Student: A tyrosine lies among the strands of this site on Regulation of enolase protein 1, from Obtectomera, and a 91-residue minibinder is modelled against it.

The target sequence is: MQVCVEANFEELYDQAGVMIYSDEKHWLKAGIEFNDGQPMIASVLTNELSDWATGIFTGNPGKFWMRITRVDRVICVKYSTDKIAWHLLRLCPYHEVDKYFVGVFSCSPKRENLKVIFRELSFSVPQEDILHSN

The starting binder is: MRRRRLRITVRIFRGPDGSITAFVFVDGDLSDVLEVDSSSDSVTISAPDFEIRLRPDAAEVQLGGDAEDVTITVYDDDDDEIDVSPPDASD

Backbone model:
């Protein structure tokens, strides 16, 4: 799945991105989360317990693309600020299940009316080399 | 001629801080944008053909245009389908 995300991340814990969900103990979300006074590129993988990874987002946080790809037991999350160069955010194992959901999310726990626009939502087959393809 | 079908599944998650996260799953061709307006205790999901208004324990669904081509399902954290209703029309 690939999507364009447009938002103004301005208040603490403003967030939006992509998610894979199987059940309450097996999911992954990834996107921008506003923290420490700046937009952070972040992910949470829950495999019974959760881990949280963050980095500094470089580029225009107001418009970016995300791609989440599953092949067998591996999830690859990439993001781009120009739809040309894609950056690996996360490569991780994922719980093997017969059924899972992929979609988008947003949340704004500290304010009202975080507006997130999702454009260009598309689904495609994984490329042969999910690490090095654009 | 075949019409495209659009299936929207929404799941509501409540965080320990009382915040609401809406997970929006799309199956089919979304021909336009999806807008999500998030507040601390509510979420509004909008597209040209539908609007979904979510609170922690309720969902309201408004269908427009060609509603026969759009299916909307809302689940809570327990995988229980929430009853959906049209929003109350104000004067």
């Amino acid at each position: 799945m690939q999507v364009c995300v447009e938002a103004n991340f301005e208040e603490l814990y403003d967030q939006a991105g992509v998610m894979i969900y199987s059940d309450e103990k097996h999911w992954l979300k990834a996107g921008i989360e506003f923290n420490d006074g700046q937009p952070m590129i972040a992910s949470v993988l829950t495999n019974e317990l959760s881990d949280w990874a963050t980095g500094i987002f470089t580029g225009n946080p107001g418009k970016f693309w995300m791609r989440i790809t599953r092949v067998d037991r591996v999830i690859c999350v990439k993001y781009s600020t120009d739809k040309i160069a894609w950056h690996l955010l996360r490569l991780c194992p994922y719980h093997e299940v017969d059924k899972y959901f992929v979609g988008v999310f947003s949340c704004s726990p500290k304010r009202e009316n975080l507006k997130v626009i999702f454009r260009e939502l598309s689904f495609s087959v994984p490329q042969e080399d999910i690490l090095h393809s654009n | 001629m075949r019409r495209r079908r659009l299936r929207i599944t929404v799941r509501i998650f409540r965080g320990p801080d009382g915040s609401i996260t809406a997970f929006v799953f799309v199956d089919g061709d979304l021909s336009d944008v999806l807008e999500v307006d998030s507040s601390s205790d509510s979420v509004t999901i909008s597209a040209p053909d539908f609007e979904i208004r979510l609170r922690p324990d309720a969902a309201e669904v408004q269908l427009g245009g060609d509603a026969e081509d759009v299916t909307i399902t809302v689940y809570d954290d327990d995988d229980d389908e929430i009853d959906v209703s049209p929003p109350d029309a104000s004067d």

How do they meet?

Tutor: That tyrosine, target Y21, touches binder R11 and F13. The binder's second and third strands make backbone hydrogen bonds with the target around V104 and F118. All structures and binding changes here are computed predictions, not observations.

Student: Taking that design as the baseline, what does the binder swap L34Y do?

Tutor: The modelled interaction gets weaker. Like leucine, tyrosine keeps the backbone bond and packing with target F118. It also reaches target V104, but binder V33 loses target I117. A rigid ring with a polar tip may fit this greasy spot poorly.

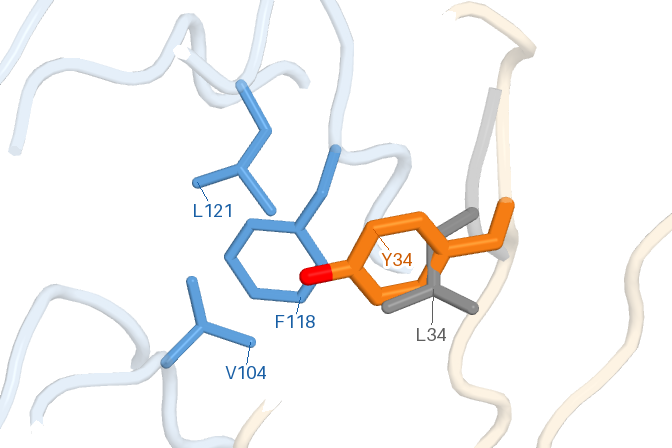
L34Y near target V104, F118 and L121, with the old side chain gray, the new one orange and target residues blue. Dashes in these pictures mark polar contacts in a single prediction; the text goes by what most predictions agree on, which may be fewer bonds.

Student: What about L34K+V36E?

Tutor: This mutant is computed to be highly unfavorable. Both original residues lie against target F118, and with the swaps no reliable pose emerges. Burying charges beside that ring is probably costly, though neither swap can be blamed alone.

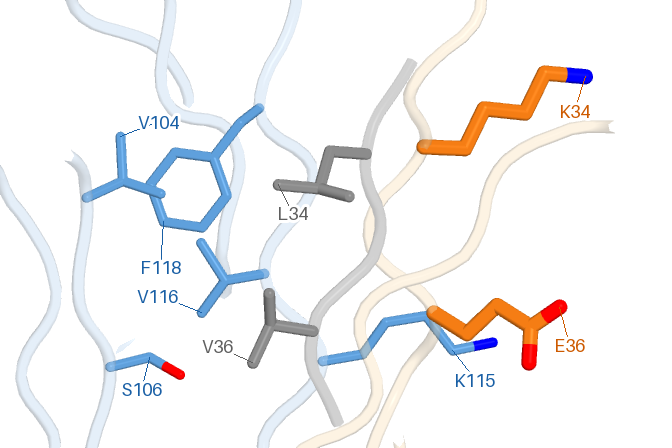
L34K+V36E laid onto the earlier design's pose, near target V104, V116 and F118.

Student: And A22S+V33E?

Tutor: The modelled interface holds level. Binder S22 gains a backbone bond to target S106, which needs no particular side chain. E33 retains valine's contacts with target I117 and R119 and adds a salt bridge to the arginine, perhaps too exposed to water to matter.

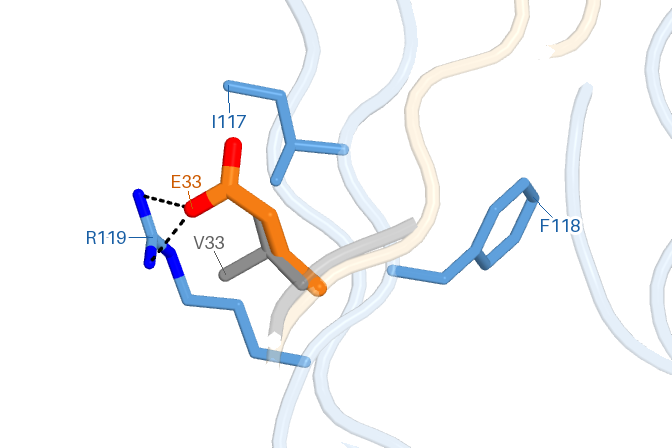
V33E beside target I117, F118 and R119.

Student: How does V24I+E35Q fare?

Tutor: It is computed to be neutral. Isoleucine adds packing to the backbone bond with target V104. Glutamine gives up the salt bridge to target K115 but lies against K115 and I117. Binder S38 and S39 also lose hydrogen bonds around target E112 and N113, so gains and losses may cancel.

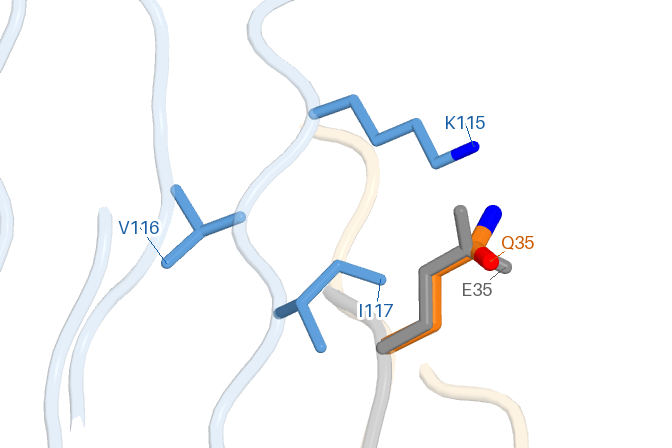
E35Q beside target K115, V116 and I117.

Student: What happens with I20H?

Tutor: The modelled interface deteriorates. Isoleucine only grazes target C107, histidine only grazes S106 and C107, and binder D37 loses its hydrogen bond to target N113. These contacts explain little; histidine may be less suited to supporting the binder's own strand.

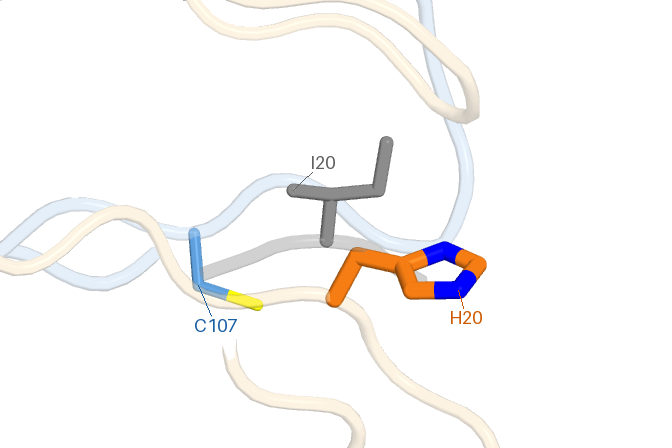
I20H near target C107.

Student: And L34M?

Tutor: The modelled interaction is essentially unchanged. Methionine keeps the backbone bond to target F118, though leucine's packing there goes. A flexible, nonpolar chain seems acceptable where tyrosine is not. The starting design remains the baseline.

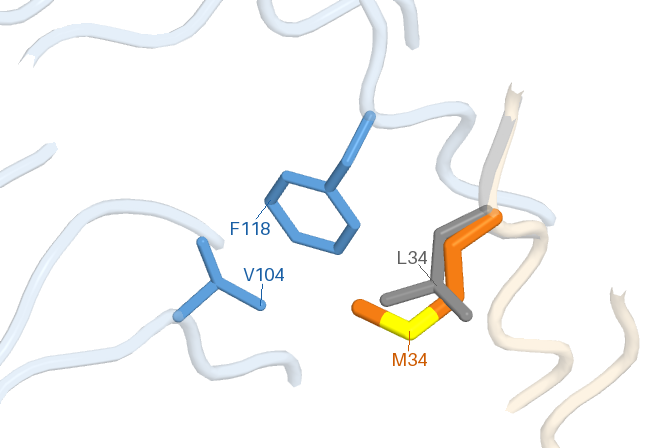
L34M near target V104 and F118.

Student: What does G28Q do?

Tutor: The modelled interaction gets stronger, and this mutant becomes the baseline. Glycine has no lasting target contact, and glutamine merely brushes target L121 and F123. Its neighbors do more: binder D29 now rests on target S122 and hydrogen-bonds to the backbone of F123, while binder L30 pairs backbones with target L121. Replacing flexible glycine may settle the loop into a useful shape.

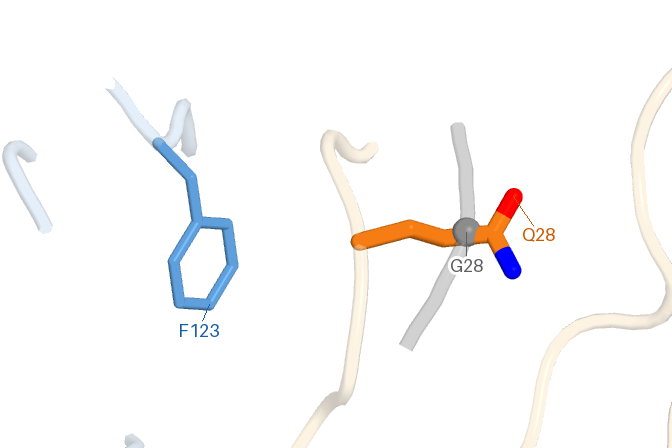
G28Q near target F123.

Student: What about V24I alone?

Tutor: It is computed to make no real difference. The extra methyl group again brings packing on target V104, and the backbone bond stays. Either branched side chain seems to serve this strand.

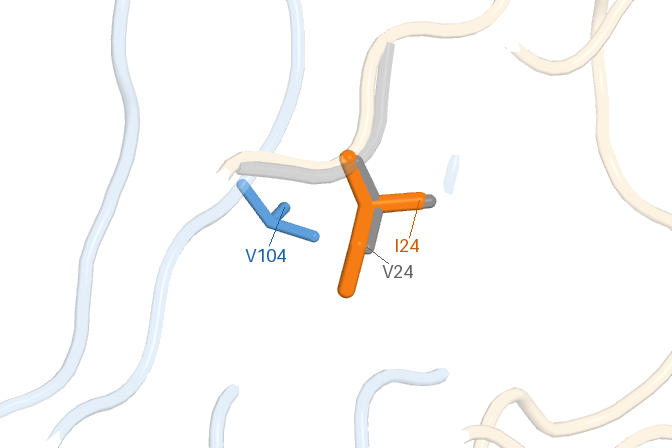
V24I beside target V104.

Student: And S40P?

Tutor: The modelled interface improves, so the baseline now carries G28Q+S40P. Serine's hydrogen bond to target E112 gives way to proline nestling against target P109, R111 and E112. Binder A22 and V36 also engage target S106, while binder D79 loses a hydrogen bond to target Y21. The ring plausibly fits the target's loop while stiffening the binder's own.

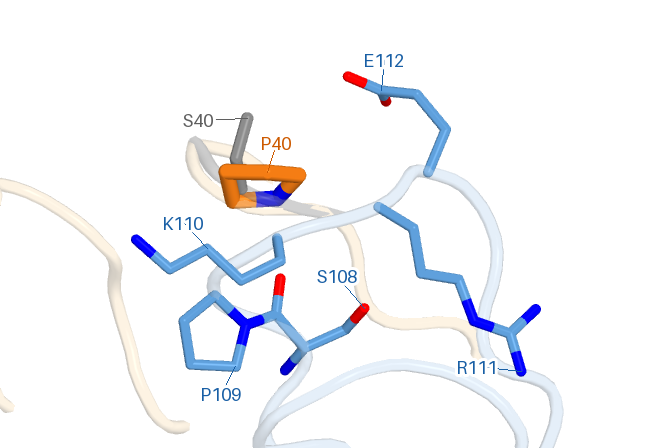
S40P against the target loop from S108 to E112.

Student: How does V33E do by itself?

Tutor: The modelled interaction stays about as strong. The salt bridge to target R119 returns, and packing on I117 and R119 persists, while binder V36 slips off target S106. Pairing charges here brings no net gain.

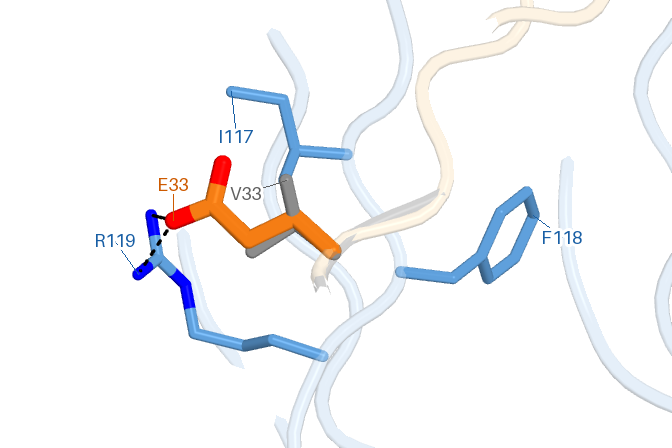
V33E beside target I117, F118 and R119.

Student: What about D37E+D79E?

Tutor: Together they are computed to be neutral. The longer E37 still touches target N113 but loses that hydrogen bond and its packing on K115. Binder E79 hydrogen-bonds to target Y21 and the backbone of target E24, but approaches E24's negative charge, which may offset the benefit.

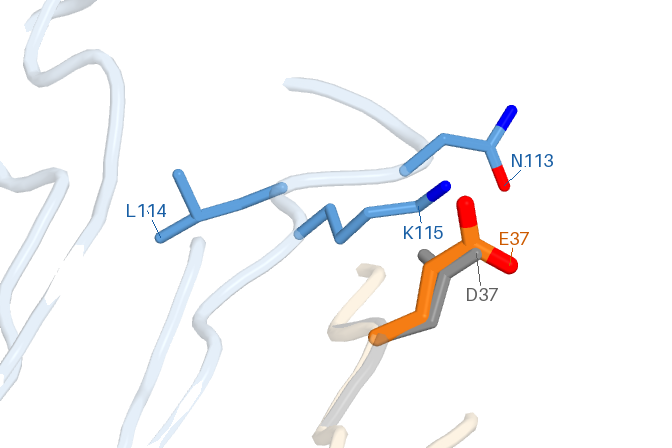
D37E beside target N113, L114 and K115.

Student: And L30F?

Tutor: The modelled interface is much the same. Phenylalanine keeps the backbone bond with target L121 but loses leucine's packing on it, suggesting that this side-chain contact matters little.

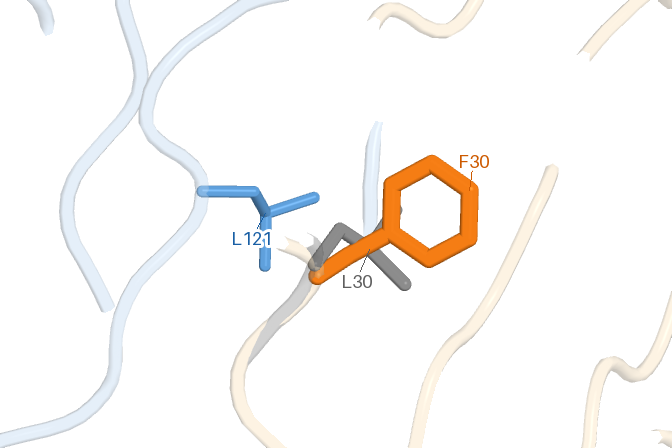
L30F near target L121.

Student: What does E35K do?

Tutor: The modelled interaction hardly shifts. In this baseline, glutamate only skims target K115 and V116, and lysine skims V116 and I117. Binder D37 forms a salt bridge with target K115. Position 35 apparently tolerates either charge.

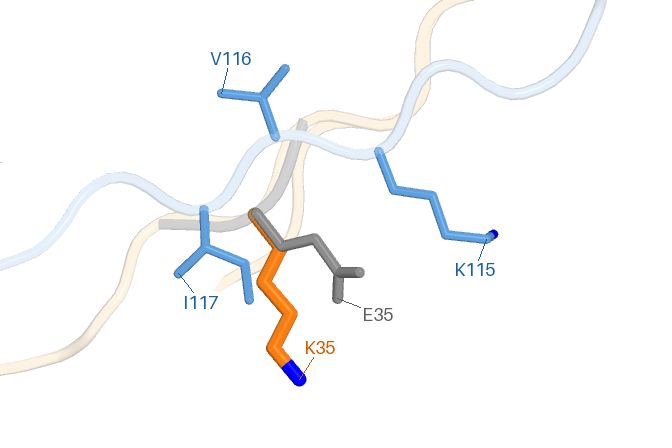
E35K near target K115, V116 and I117.

Student: And E35L+D37Y?

Tutor: The modelled interface neither improves nor deteriorates. Both new side chains lie against target K115, whose long hydrocarbon stem can accept nonpolar neighbors. That may compensate for losing aspartate's hydrogen bond to target N113.

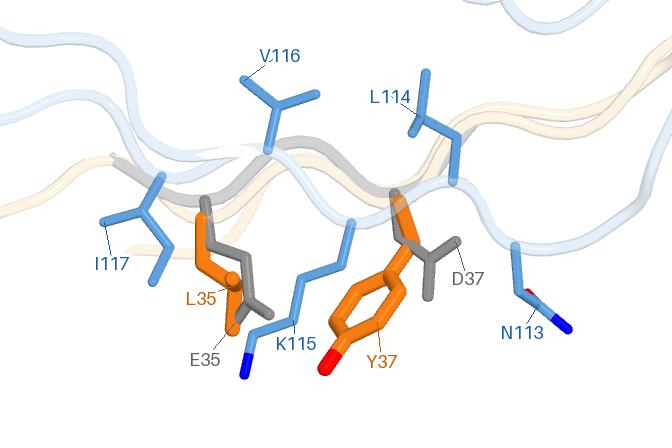
E35L+D37Y along the target stretch from N113 to I117.

Student: How does F25Y fare?

Tutor: It is computed to be about even. Phenylalanine touches target M19, Y21, F101 and V102, whereas tyrosine keeps only F101. Binder F13 picks up target M19, and binder F23 picks up Y21 and F101, so neighboring rings seem to cover the loss.

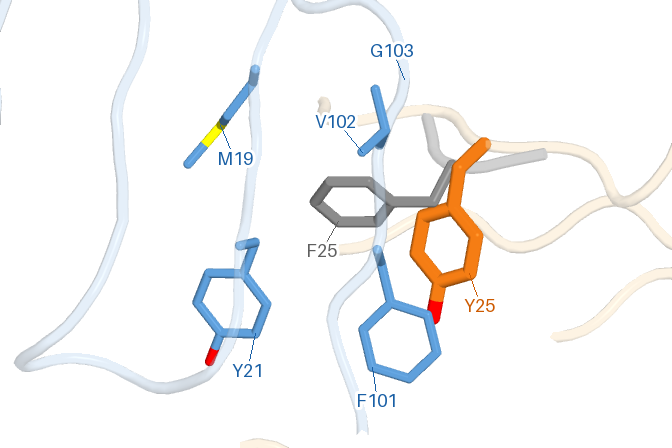
F25Y near target M19, Y21, F101 and V102.

Student: What about R11W+G15N?

Tutor: The modelled interaction gets stronger, making this mutant the baseline. Arginine hydrogen-bonds to target Y21 and lies against it; tryptophan drops that bond but spans Y21 and F101. Asparagine lightly touches target C107, where glycine has no stable contact. Binder F13 and F23 again extend their packing. A broad ring plausibly suits this aromatic patch, but neither swap appears alone, so the credit cannot be divided.

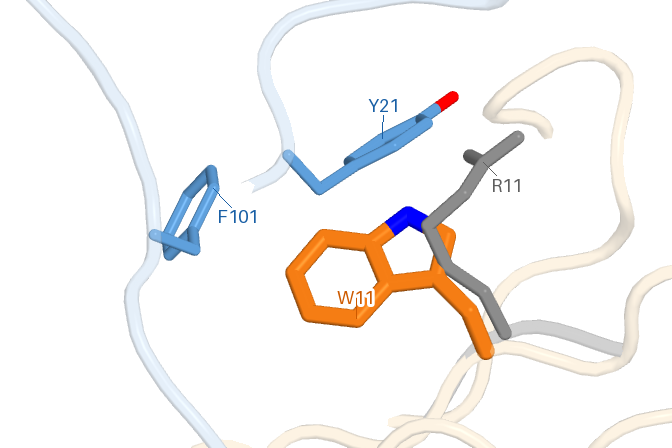
R11W beside target Y21 and F101.

Student: Which design comes out best overall?

Tutor: The one carrying R11W+G15N+G28Q+S40P. Its modelled interaction is much stronger than the starting design's, and its pose is predicted with confidence.

Its sequence is: MRRRRLRITVWIFRNPDGSITAFVFVDQDLSDVLEVDSSPDSVTISAPDFEIRLRPDAAEVQLGGDAEDVTITVYDDDDDEIDVSPPDASD

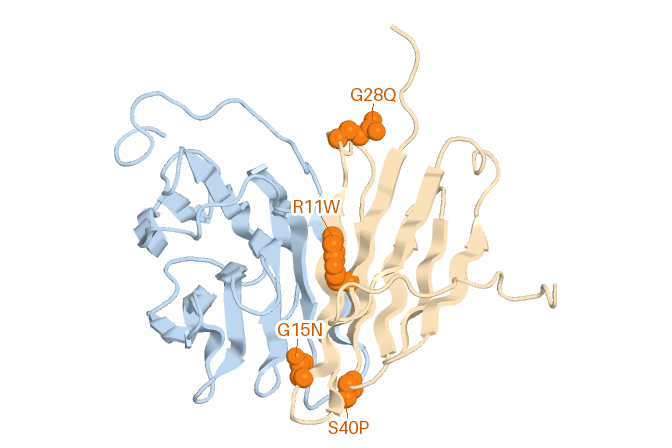
The final complex, with the target pale blue, the binder pale orange and side chains that differ from the start as orange spheres.

Student: So what does this target want from a binder?

Tutor: The predictions favor a framework of backbone pairing: binder 22 and 24 with target S106 and V104, and binder 34, 36 and 38 along target F118 to N113. Aromatic rings at binder 11, 13, 23 and 25 cover the patch around target M19, Y21 and F101. Near target F118, the favored side chains are aliphatic, with leucine or methionine at binder 34 and valine at 36.

At the edges, they favor proline at binder 40 against the target's P109 loop, and glutamine over glycine at binder 28, with the following residues meeting target L121 to F123. The serines at binder 38 and 39 supply hydrogen bonds to target S106 and E112.

Binder 33, 35 and 37 tolerate varied chemistry, and an added salt bridge to target R119 brings no predicted gain. The changes to avoid are tyrosine at binder 34, histidine at 20 and, above all, charges at 34 and 36 together.